# Swaps in a minibinder against a NUDIX hydrolase

The target was a NUDIX hydrolase from Bacillales.

Target sequence: MITKIGAAIINEGKLLVVSKKKHPDQYMLPGGKPENGENEIGTLKRELFEELQIEVTSHEKLGTYRTTSMFDDEELHLTVYLTEIEGQPTPSSEIDAFQWISIEDEEACADFGSGIRHFTLPLLRERMSS

Starting binder: SEEEEEEEDEELLSLLDDEDLEVDEVNRKIYRILRAKMRRLRARGASEREMRRQMRRLNRKLRAKYEKYAEAKGIDADKSMDWDEYKEMFNPF

Here is the predicted structure of the unmutated complex.
Amino acid sequence: MITKIGAAIINEGKLLVVSKKKHPDQYMLPGGKPENGENEIGTLKRELFEELQIEVTSHEKLGTYRTTSMFDDEELHLTVYLTEIEGQPTPSSEIDAFQWISIEDEEACADFGSGIRHFTLPLLRERMSS
Amino acid sequence: SEEEEEEEDEELLSLLDDEDLEVDEVNRKIYRILRAKMRRLRARGASEREMRRQMRRLNRKLRAKYEKYAEAKGIDADKSMDWDEYKEMFNPF
């Protein structure tokens, strides 16, 4: 089983997504895998600082996206936190670029990770309309 | 047929035969290969079960080929490529 922590960072109705240098045409939520016995919040804070040079000022667990890999029987569990930040996102370490994508108007496309397309965008849209 | 699928896989894998490729070029080609295969399977109306079978087969061949490339370059195959993130990207359902 693969466990990842992802950040849903919102500014003016847009969601922050990042691409990595290893596959720069593919966008995912910023975040990563827990290390060294970290809990989820520890992972969230460390990854956002390492990847984007930003500080977490608040966090709210939105839920966990669960899917089975297309390539084997391994499960992927992506836990997403609605995250408020201080600082301006500045790509560093493994990150190639970032985009702000419209939560309400962005069409699901193959260039966005399934955690964005199938979980995070739908959930945020539902939250914003209630 | 299985023969056509194997020929397609070998055609796609041949994109990695250039020994002089840099790591970032290999990474982009691996992504393109996987995406092209998935698109072709979707165009043929492949079931989810068939998609999983075909993508698993191609991925195993790609990983084997990348491991040989990484060894030849003296780099760590697991650190130079994040296979787990590809799993997140290539969920077509």
């Amino acid at each position: 089983m693969i466990t990842k922590i992802g950040a849903a960072i919102i500014n003016e109705g847009k969601l922050l997504v990042v691409s990595k240098k290893k596959h720069p045409d593919q966008y995912m939520l910023p975040g990563g895998k827990p290390e060294n016995g970290e809990n989820e919040i520890g992972t969230l804070k460390r990854e956002l600082f390492e990847e984007l040079q930003i500080e977490v000022t608040s966090h709210e667990k939105l839920g966990t996206y669960r899917t089975t890999s297309m390539f084997d029987d391994e499960e992927l569990h992506l836990t997403v936190y609605l995250t408020e930040i201080e600082g301006q996102p500045t790509p560093s370490s493994e990150i190639d670029a970032f985009q702000w994508i419209s939560i309400e108007d962005e069409e699901a496309c193959a260039d966005f990770g399934s955690g964005i397309r199938h979980f995070t965008l739908p959930l945020l849209r539902e939250r914003m309309s209630s | 047929s299985e023969e056509e699928e194997e020929e397609e896989d070998e055609e796609l894998l041949s994109l990695l035969d250039d020994e002089d490729l840099e790591v970032d070029e290999v990474n982009r080609k691996i992504y393109r290969i996987l995406r092209a295969k998935m698109r072709r399977l979707r165009a043929r109306g492949a079931s989810e079960r068939e998609m999983r079978r075909q993508m698993r087969r191609l991925n195993r061949k790609l990983r084997a080929k990348y491991e040989k490339y990484a060894e030849a370059k003296g780099i760590d195959a697991d650190k130079s490529m994040d296979w787990d993130e590809y799993k997140e990207m290539f969920n077509p359902f």

All structures and effects on binding were computed, and none was tested by experiment.

## Trial 1: p.Glu85Gln/p.Lys87Glu

The p.Glu85Gln/p.Lys87Glu variant looked, as modelled, like a worse binder than the starting design. In the binder's fourth helix, Glu85 had formed a salt bridge with target Lys20, and Lys87 had paired with target Asp72 and Glu74. The variant could not be placed reliably, so its contacts were unknown. Removing one charge and reversing the other probably spoiled these pairings, though neither swap could be blamed alone.

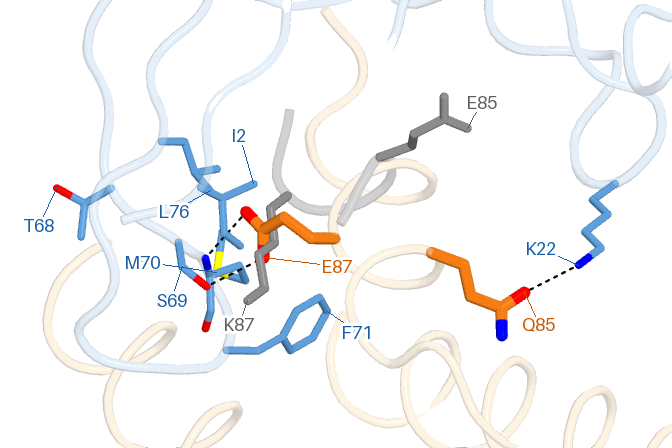
The p.Glu85Gln/p.Lys87Glu swaps, with old side chains in gray, new ones in orange, and target residues including Ile2, Ser69 and Phe71 in blue. These views use one predicted model apiece and draw its polar contacts as dashes; the text counts only contacts that most of the models share.

## Trial 2: p.Lys79Glu

The p.Lys79Glu swap was predicted to have essentially no effect on binding. Neither side chain at this binder loop position kept a stable contact with the target, which may explain why a charge reversal was tolerated. The starting design remained the running best.

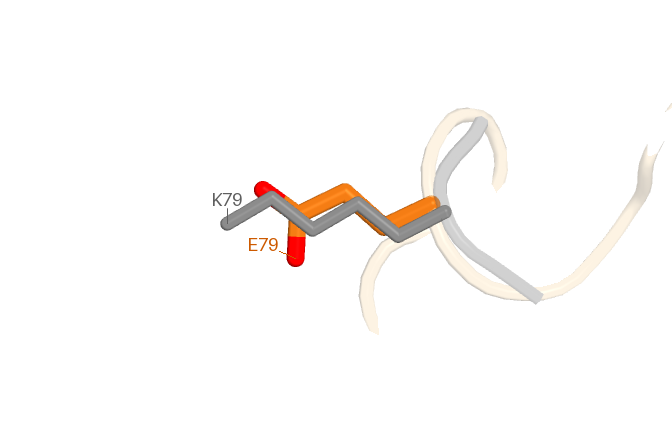
The p.Lys79Glu swap, with the old binder overlaid on the new pose and no target residue near enough to draw.

## Trial 3: p.Phe93Tyr

The p.Phe93Tyr swap was computed to be about binding-neutral and was not kept. The binder's last residue left target Met70 and settled against target Lys4, Leu76 and Leu78, while binder Tyr31 lost its hydrogen bond to target Gln26. The tail seemed to have exchanged one resting place for another with no net benefit.

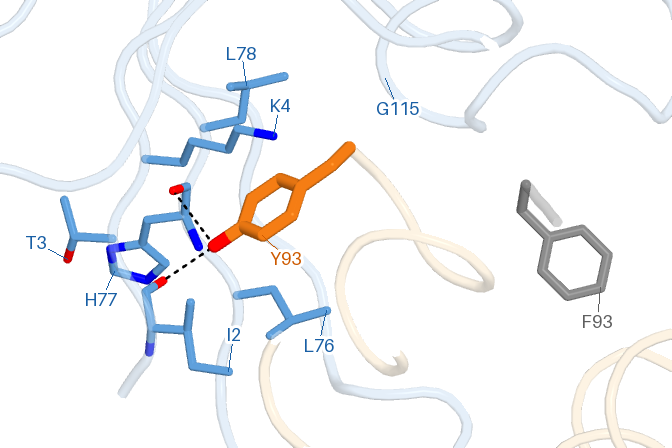
The p.Phe93Tyr swap with target Lys4, Leu76 and Leu78, the old binder overlaid on the new pose.

## Trial 4: p.Met81Tyr

Under p.Met81Tyr, the predicted affinity hardly moved, and the running best stood. This binder loop residue made no lasting contact with the target before or after the swap, so the aromatic ring apparently had nothing to engage.

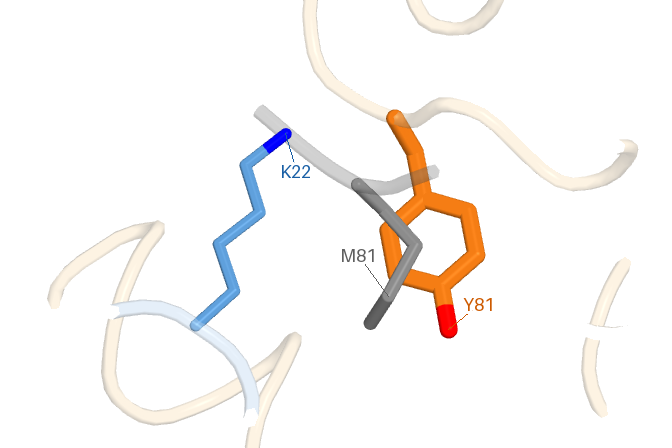
The p.Met81Tyr swap with target Lys22.

## Trial 5: p.Asp82Trp

For p.Asp82Trp, the model expected binding to hold. Aspartate and tryptophan alike only grazed target Lys22 from this binder loop. Nearby, binder Trp83 gained contact with target Phe71, while binder Glu85 lost its salt bridge to target Lys20. These changes may have offset each other, and the swap was dropped.

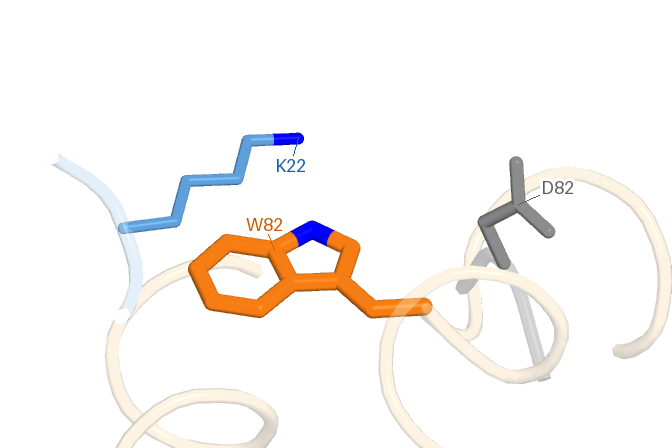
The p.Asp82Trp swap with target Lys22, the old binder overlaid on the new pose.

## Trial 6: p.Glu85Asp

Summed up briefly, the prediction for p.Glu85Asp was much better. In the binder's fourth helix, Asp85 preserved glutamate's salt bridge to target Lys20 and hydrogen bond to target His23. It added a salt bridge to target Lys4 and packing against target Met28. Being one methylene shorter probably placed the carboxylate where both lysines could share it.

In the binder's second helix, Arg28 also gained a salt bridge to target Asp25, although Tyr31 lost its hydrogen bond to target Gln26. This variant became the running best.

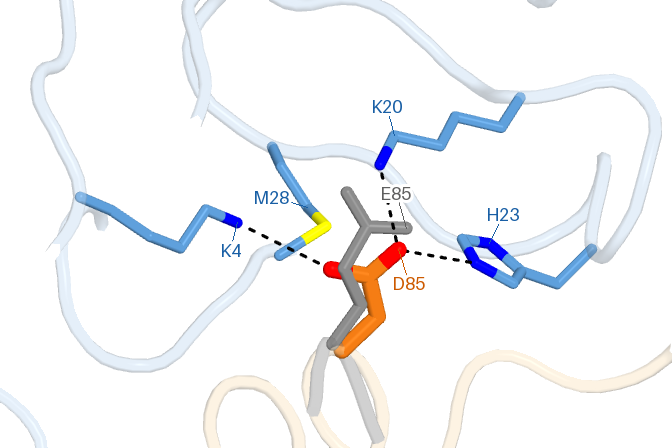
The p.Glu85Asp swap with target Lys4, Lys20, His23 and Met28.

## Trial 7: p.Met55Tyr

The p.Met55Tyr variant looked like a far worse binder than the running best in the prediction and was discarded. Met55, in the binder's third helix, had rested against target Phe71. No dependable pose emerged with tyrosine. One possible reading was that a rigid, bulky ring could not fit where flexible methionine had.

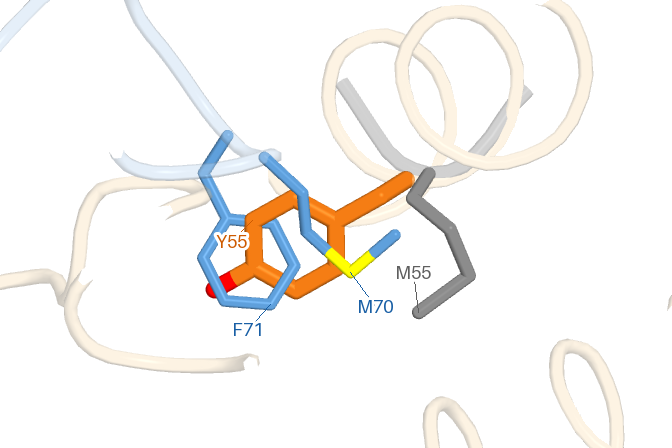
The p.Met55Tyr swap with target Met70 and Phe71, the variant overlaid on the earlier design's pose.

## Trial 8: p.Asp85Thr

The p.Asp85Thr swap sharply weakened predicted binding. Binder Thr85 still touched target His23 and Met28, but the salt bridges to target Lys4 and Lys20 were gone, as was the hydrogen bond to His23. Binder Asn27 also lost its hydrogen bond to the backbone of target Lys22, and binder Arg28 separated from target Asp25. Packing seemed a poor substitute for charge, and Asp85 stayed.

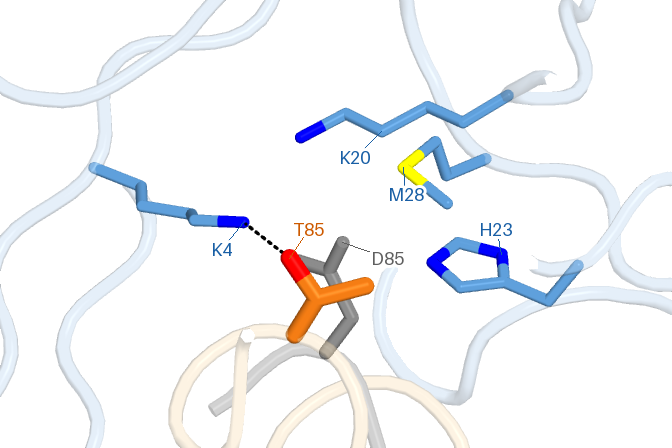
The p.Asp85Thr swap with target Lys4, Lys20, His23 and Met28.

## Trial 9: p.Pro92Ser

The p.Pro92Ser swap was a large loss for modelled binding and was set aside. In the binder's tail, Pro92 had lain against target Met70, whereas serine only brushed target Leu76 and Gly113 through Gly115. The binder shifted, and its Tyr31 and Arg35 took over target Asp25 from its Arg28. Proline probably supplied both a nonpolar surface and a backbone restraint that positioned the tail.

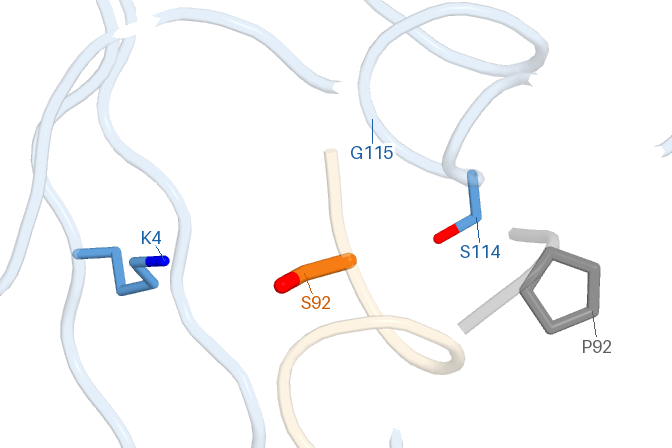
The p.Pro92Ser swap with target Lys4, Ser114 and Gly115, the old binder overlaid on the new pose.

## Trial 10: p.Met55Glu

Under p.Met55Glu, the computed affinity moved steeply downward. Binder Glu55 lost methionine's contact with target Phe71 and found no stable replacement. The pose changed, bringing binder Arg63 and Trp83 against that ring. A carboxylate is costly to bury beside a nonpolar surface, and together with the tyrosine result this suggested that both shape and polarity mattered here. Met55 was retained.

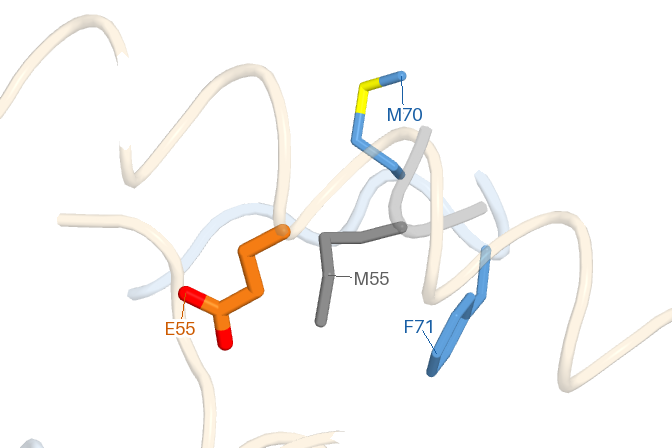
The p.Met55Glu swap with target Met70 and Phe71.

## Trial 11: p.Asp84Val

For p.Asp84Val, the model expected binding to fall a long way. Valine preserved the packing of this fourth-helix binder position against target Ile2 but lost the salt bridge to target Lys33. Binder Asn27 and Arg28 again let go of target Lys22 and Asp25. The salt bridge apparently outweighed any repulsion between the aspartate and nearby target Glu74, and the running best was unchanged.

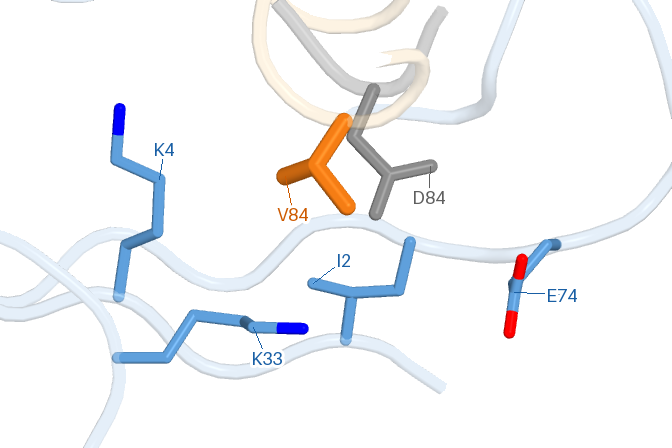
The p.Asp84Val swap with target Ile2, Lys4, Lys33 and Glu74.

## Trial 12: p.Arg32Met/p.Leu34Ile/p.Met55Ile/p.Phe93Ile

In short, the prediction for p.Arg32Met/p.Leu34Ile/p.Met55Ile/p.Phe93Ile was much worse. In the binder's second helix, position 32 lost its salt bridge to target Asp25, and position 34 lost contact with target Phe71. In the altered pose, binder Ile55 met target Met70 and Phe71. Binder Ile93 lay against target Lys4, Tyr65, Leu76 and Leu78, with a backbone hydrogen bond to target Gly115. The new contacts seemingly failed to repay the losses, but no single swap could be held responsible, and none was kept.

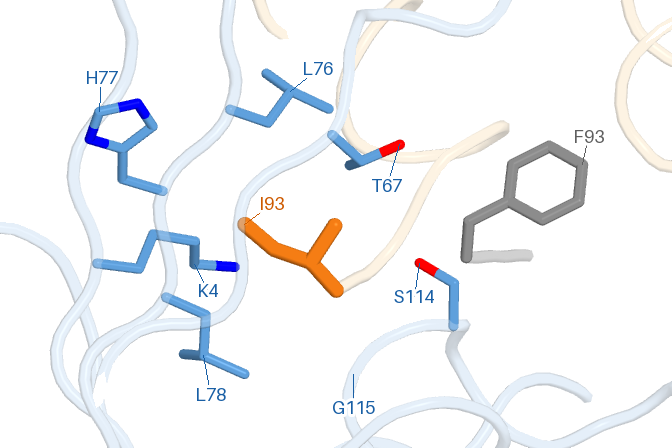
The p.Phe93Ile swap with target Lys4, Leu76, Leu78 and Gly115, the old binder overlaid on the new pose.

## Trial 13: p.Asn59Tyr

The modelled p.Asn59Tyr variant looked like a better binder than the running best and replaced it. Both side chains reached target Phe71 from the binder's third helix, but tyrosine plausibly offered that ring a broader, less polar surface. Binder Asn91 also rearranged, giving up a hydrogen bond to target Thr67, touching target Ser114, and bonding to target His118 through its side chain instead of its backbone.

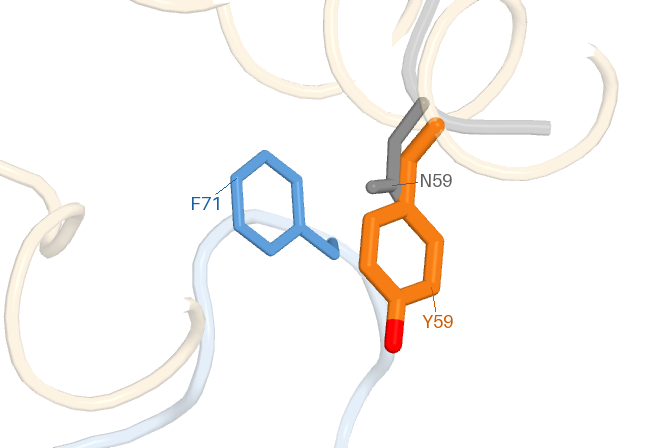
The p.Asn59Tyr swap with target Phe71.

## Trial 14: p.Asp85His

The p.Asp85His swap was predicted to weaken binding and was not carried forward. Binder His85 stayed against target His23 and Met28 and formed a hydrogen bond to target Gln26, but it lacked the salt bridges to target Lys4 and Lys20. Binder Asp82 lost its own pairing with Lys20 too. As with threonine, the missing negative charge was the likely cause.

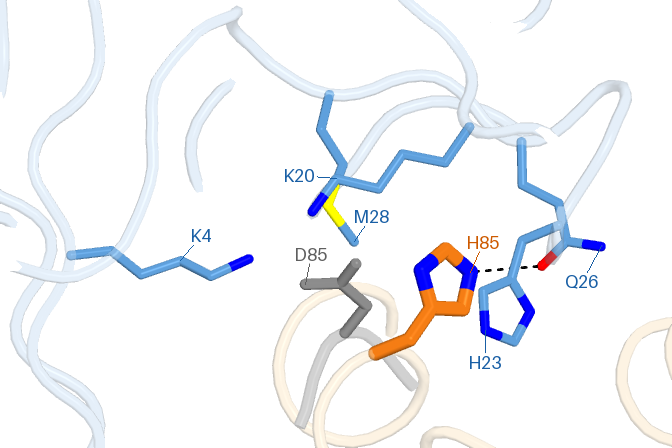
The p.Asp85His swap with target Lys4, Lys20, His23, Gln26 and Met28.

## Trial 15: p.Glu5Leu/p.Tyr86Leu

The p.Glu5Leu/p.Tyr86Leu pair was a gain for predicted binding, and both swaps entered the running best. Position 5, in the binder's first helix, had no persistent target contact in either form. In its fourth helix, Tyr86 had touched target Gln26, whereas Leu86 joined the side chains around target Phe71. Extra nonpolar cover for that ring was a plausible explanation, though neither swap was tried alone.

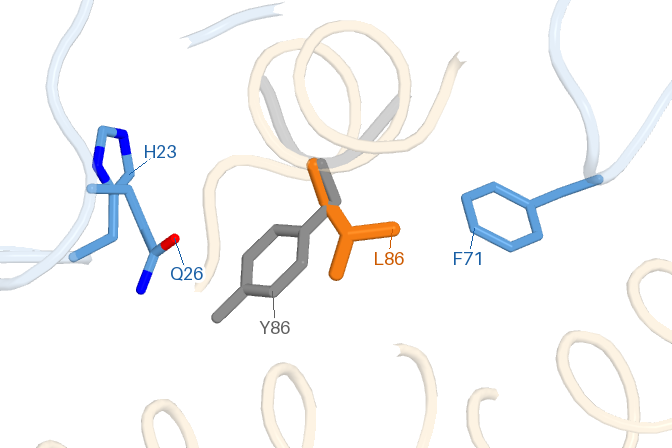
The p.Tyr86Leu swap with target His23, Gln26 and Phe71.

## Trial 16: p.Asp9Asn/p.Arg35Lys/p.Lys79Glu/p.Met89Phe

Under p.Asp9Asn/p.Arg35Lys/p.Lys79Glu/p.Met89Phe, the expected affinity moved upward, and all four swaps were kept. In the binder's second helix, Lys35 formed a salt bridge to target Asp111, replacing arginine's hydrogen bonds to target Gln26 and the Ala110 backbone. In its fourth helix, Phe89 gave up target Met28, stayed against target Gln26 and Asp111 through Gly113, and added a backbone-to-backbone hydrogen bond with target Ser114.

Binder position 9, in the first helix, had no stable target contact either way. Binder position 79 kept a backbone hydrogen bond to target Lys22, and its swap had been neutral alone in the starting design. The gain could be assigned only to the whole set.

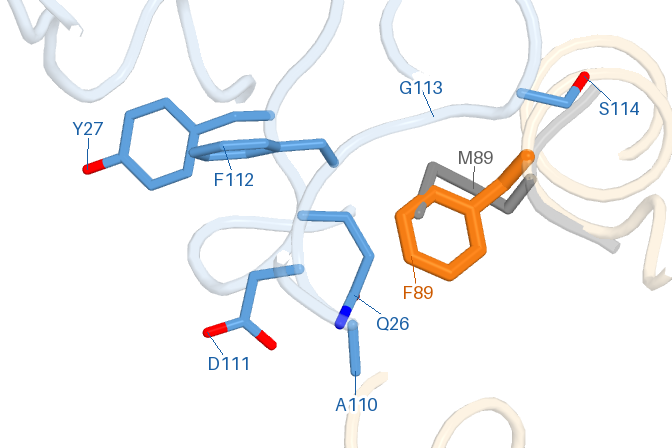
The p.Met89Phe swap with target Gln26, Asp111, Phe112, Gly113 and Ser114.

## The final design

The overall best came from trial 16 and was predicted to bind far better than the start, with a confidently modelled interface. It carried p.Glu5Leu/p.Asp9Asn/p.Arg35Lys/p.Asn59Tyr/p.Lys79Glu/p.Glu85Asp/p.Tyr86Leu/p.Met89Phe.

Final binder: SEEELEEENEELLSLLDDEDLEVDEVNRKIYRILKAKMRRLRARGASEREMRRQMRRLYRKLRAKYEKYAEAKGIDADESMDWDDLKEFFNPF

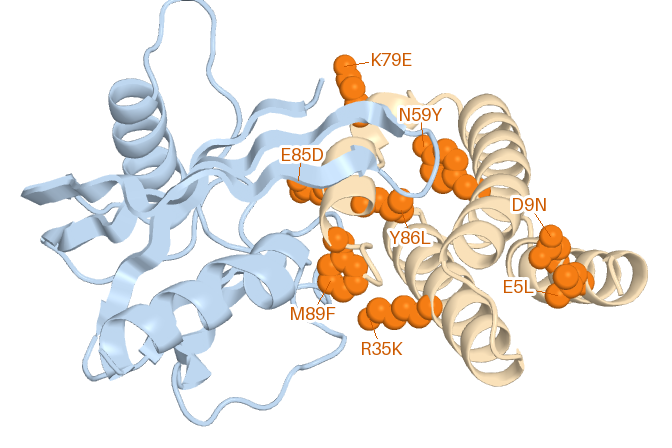
The whole final complex, with the target in pale blue, the binder in pale orange, and side chains that differ from the start as orange spheres.

## What this target wants from a binder

The predictions favored matched charges along the binder's fourth helix. Aspartate at 85, paired with target Lys4 and Lys20, outperformed glutamate, threonine and histidine. Binder Asp84 paired with target Lys33, binder Lys87 with target Asp72 and Glu74, and binder Glu88, which was never varied, with target Lys4.

They also favored nonpolar or aromatic cover for target Met70 and Phe71, notably flexible methionine at binder position 55, tyrosine at 59 and proline at 92. Binder Leu34 and Leu86 joined this patch, while binder Lys35 and Phe89 engaged the target loop around Asp111, but the evidence for those four came only from combined swaps.

The changes to avoid, by these predictions, were removing the acid at binder position 84 or 85, putting tyrosine or glutamate at 55, and loosening the tail with serine at 92. The single swaps at binder positions 79, 81, 82 and 93 made little difference.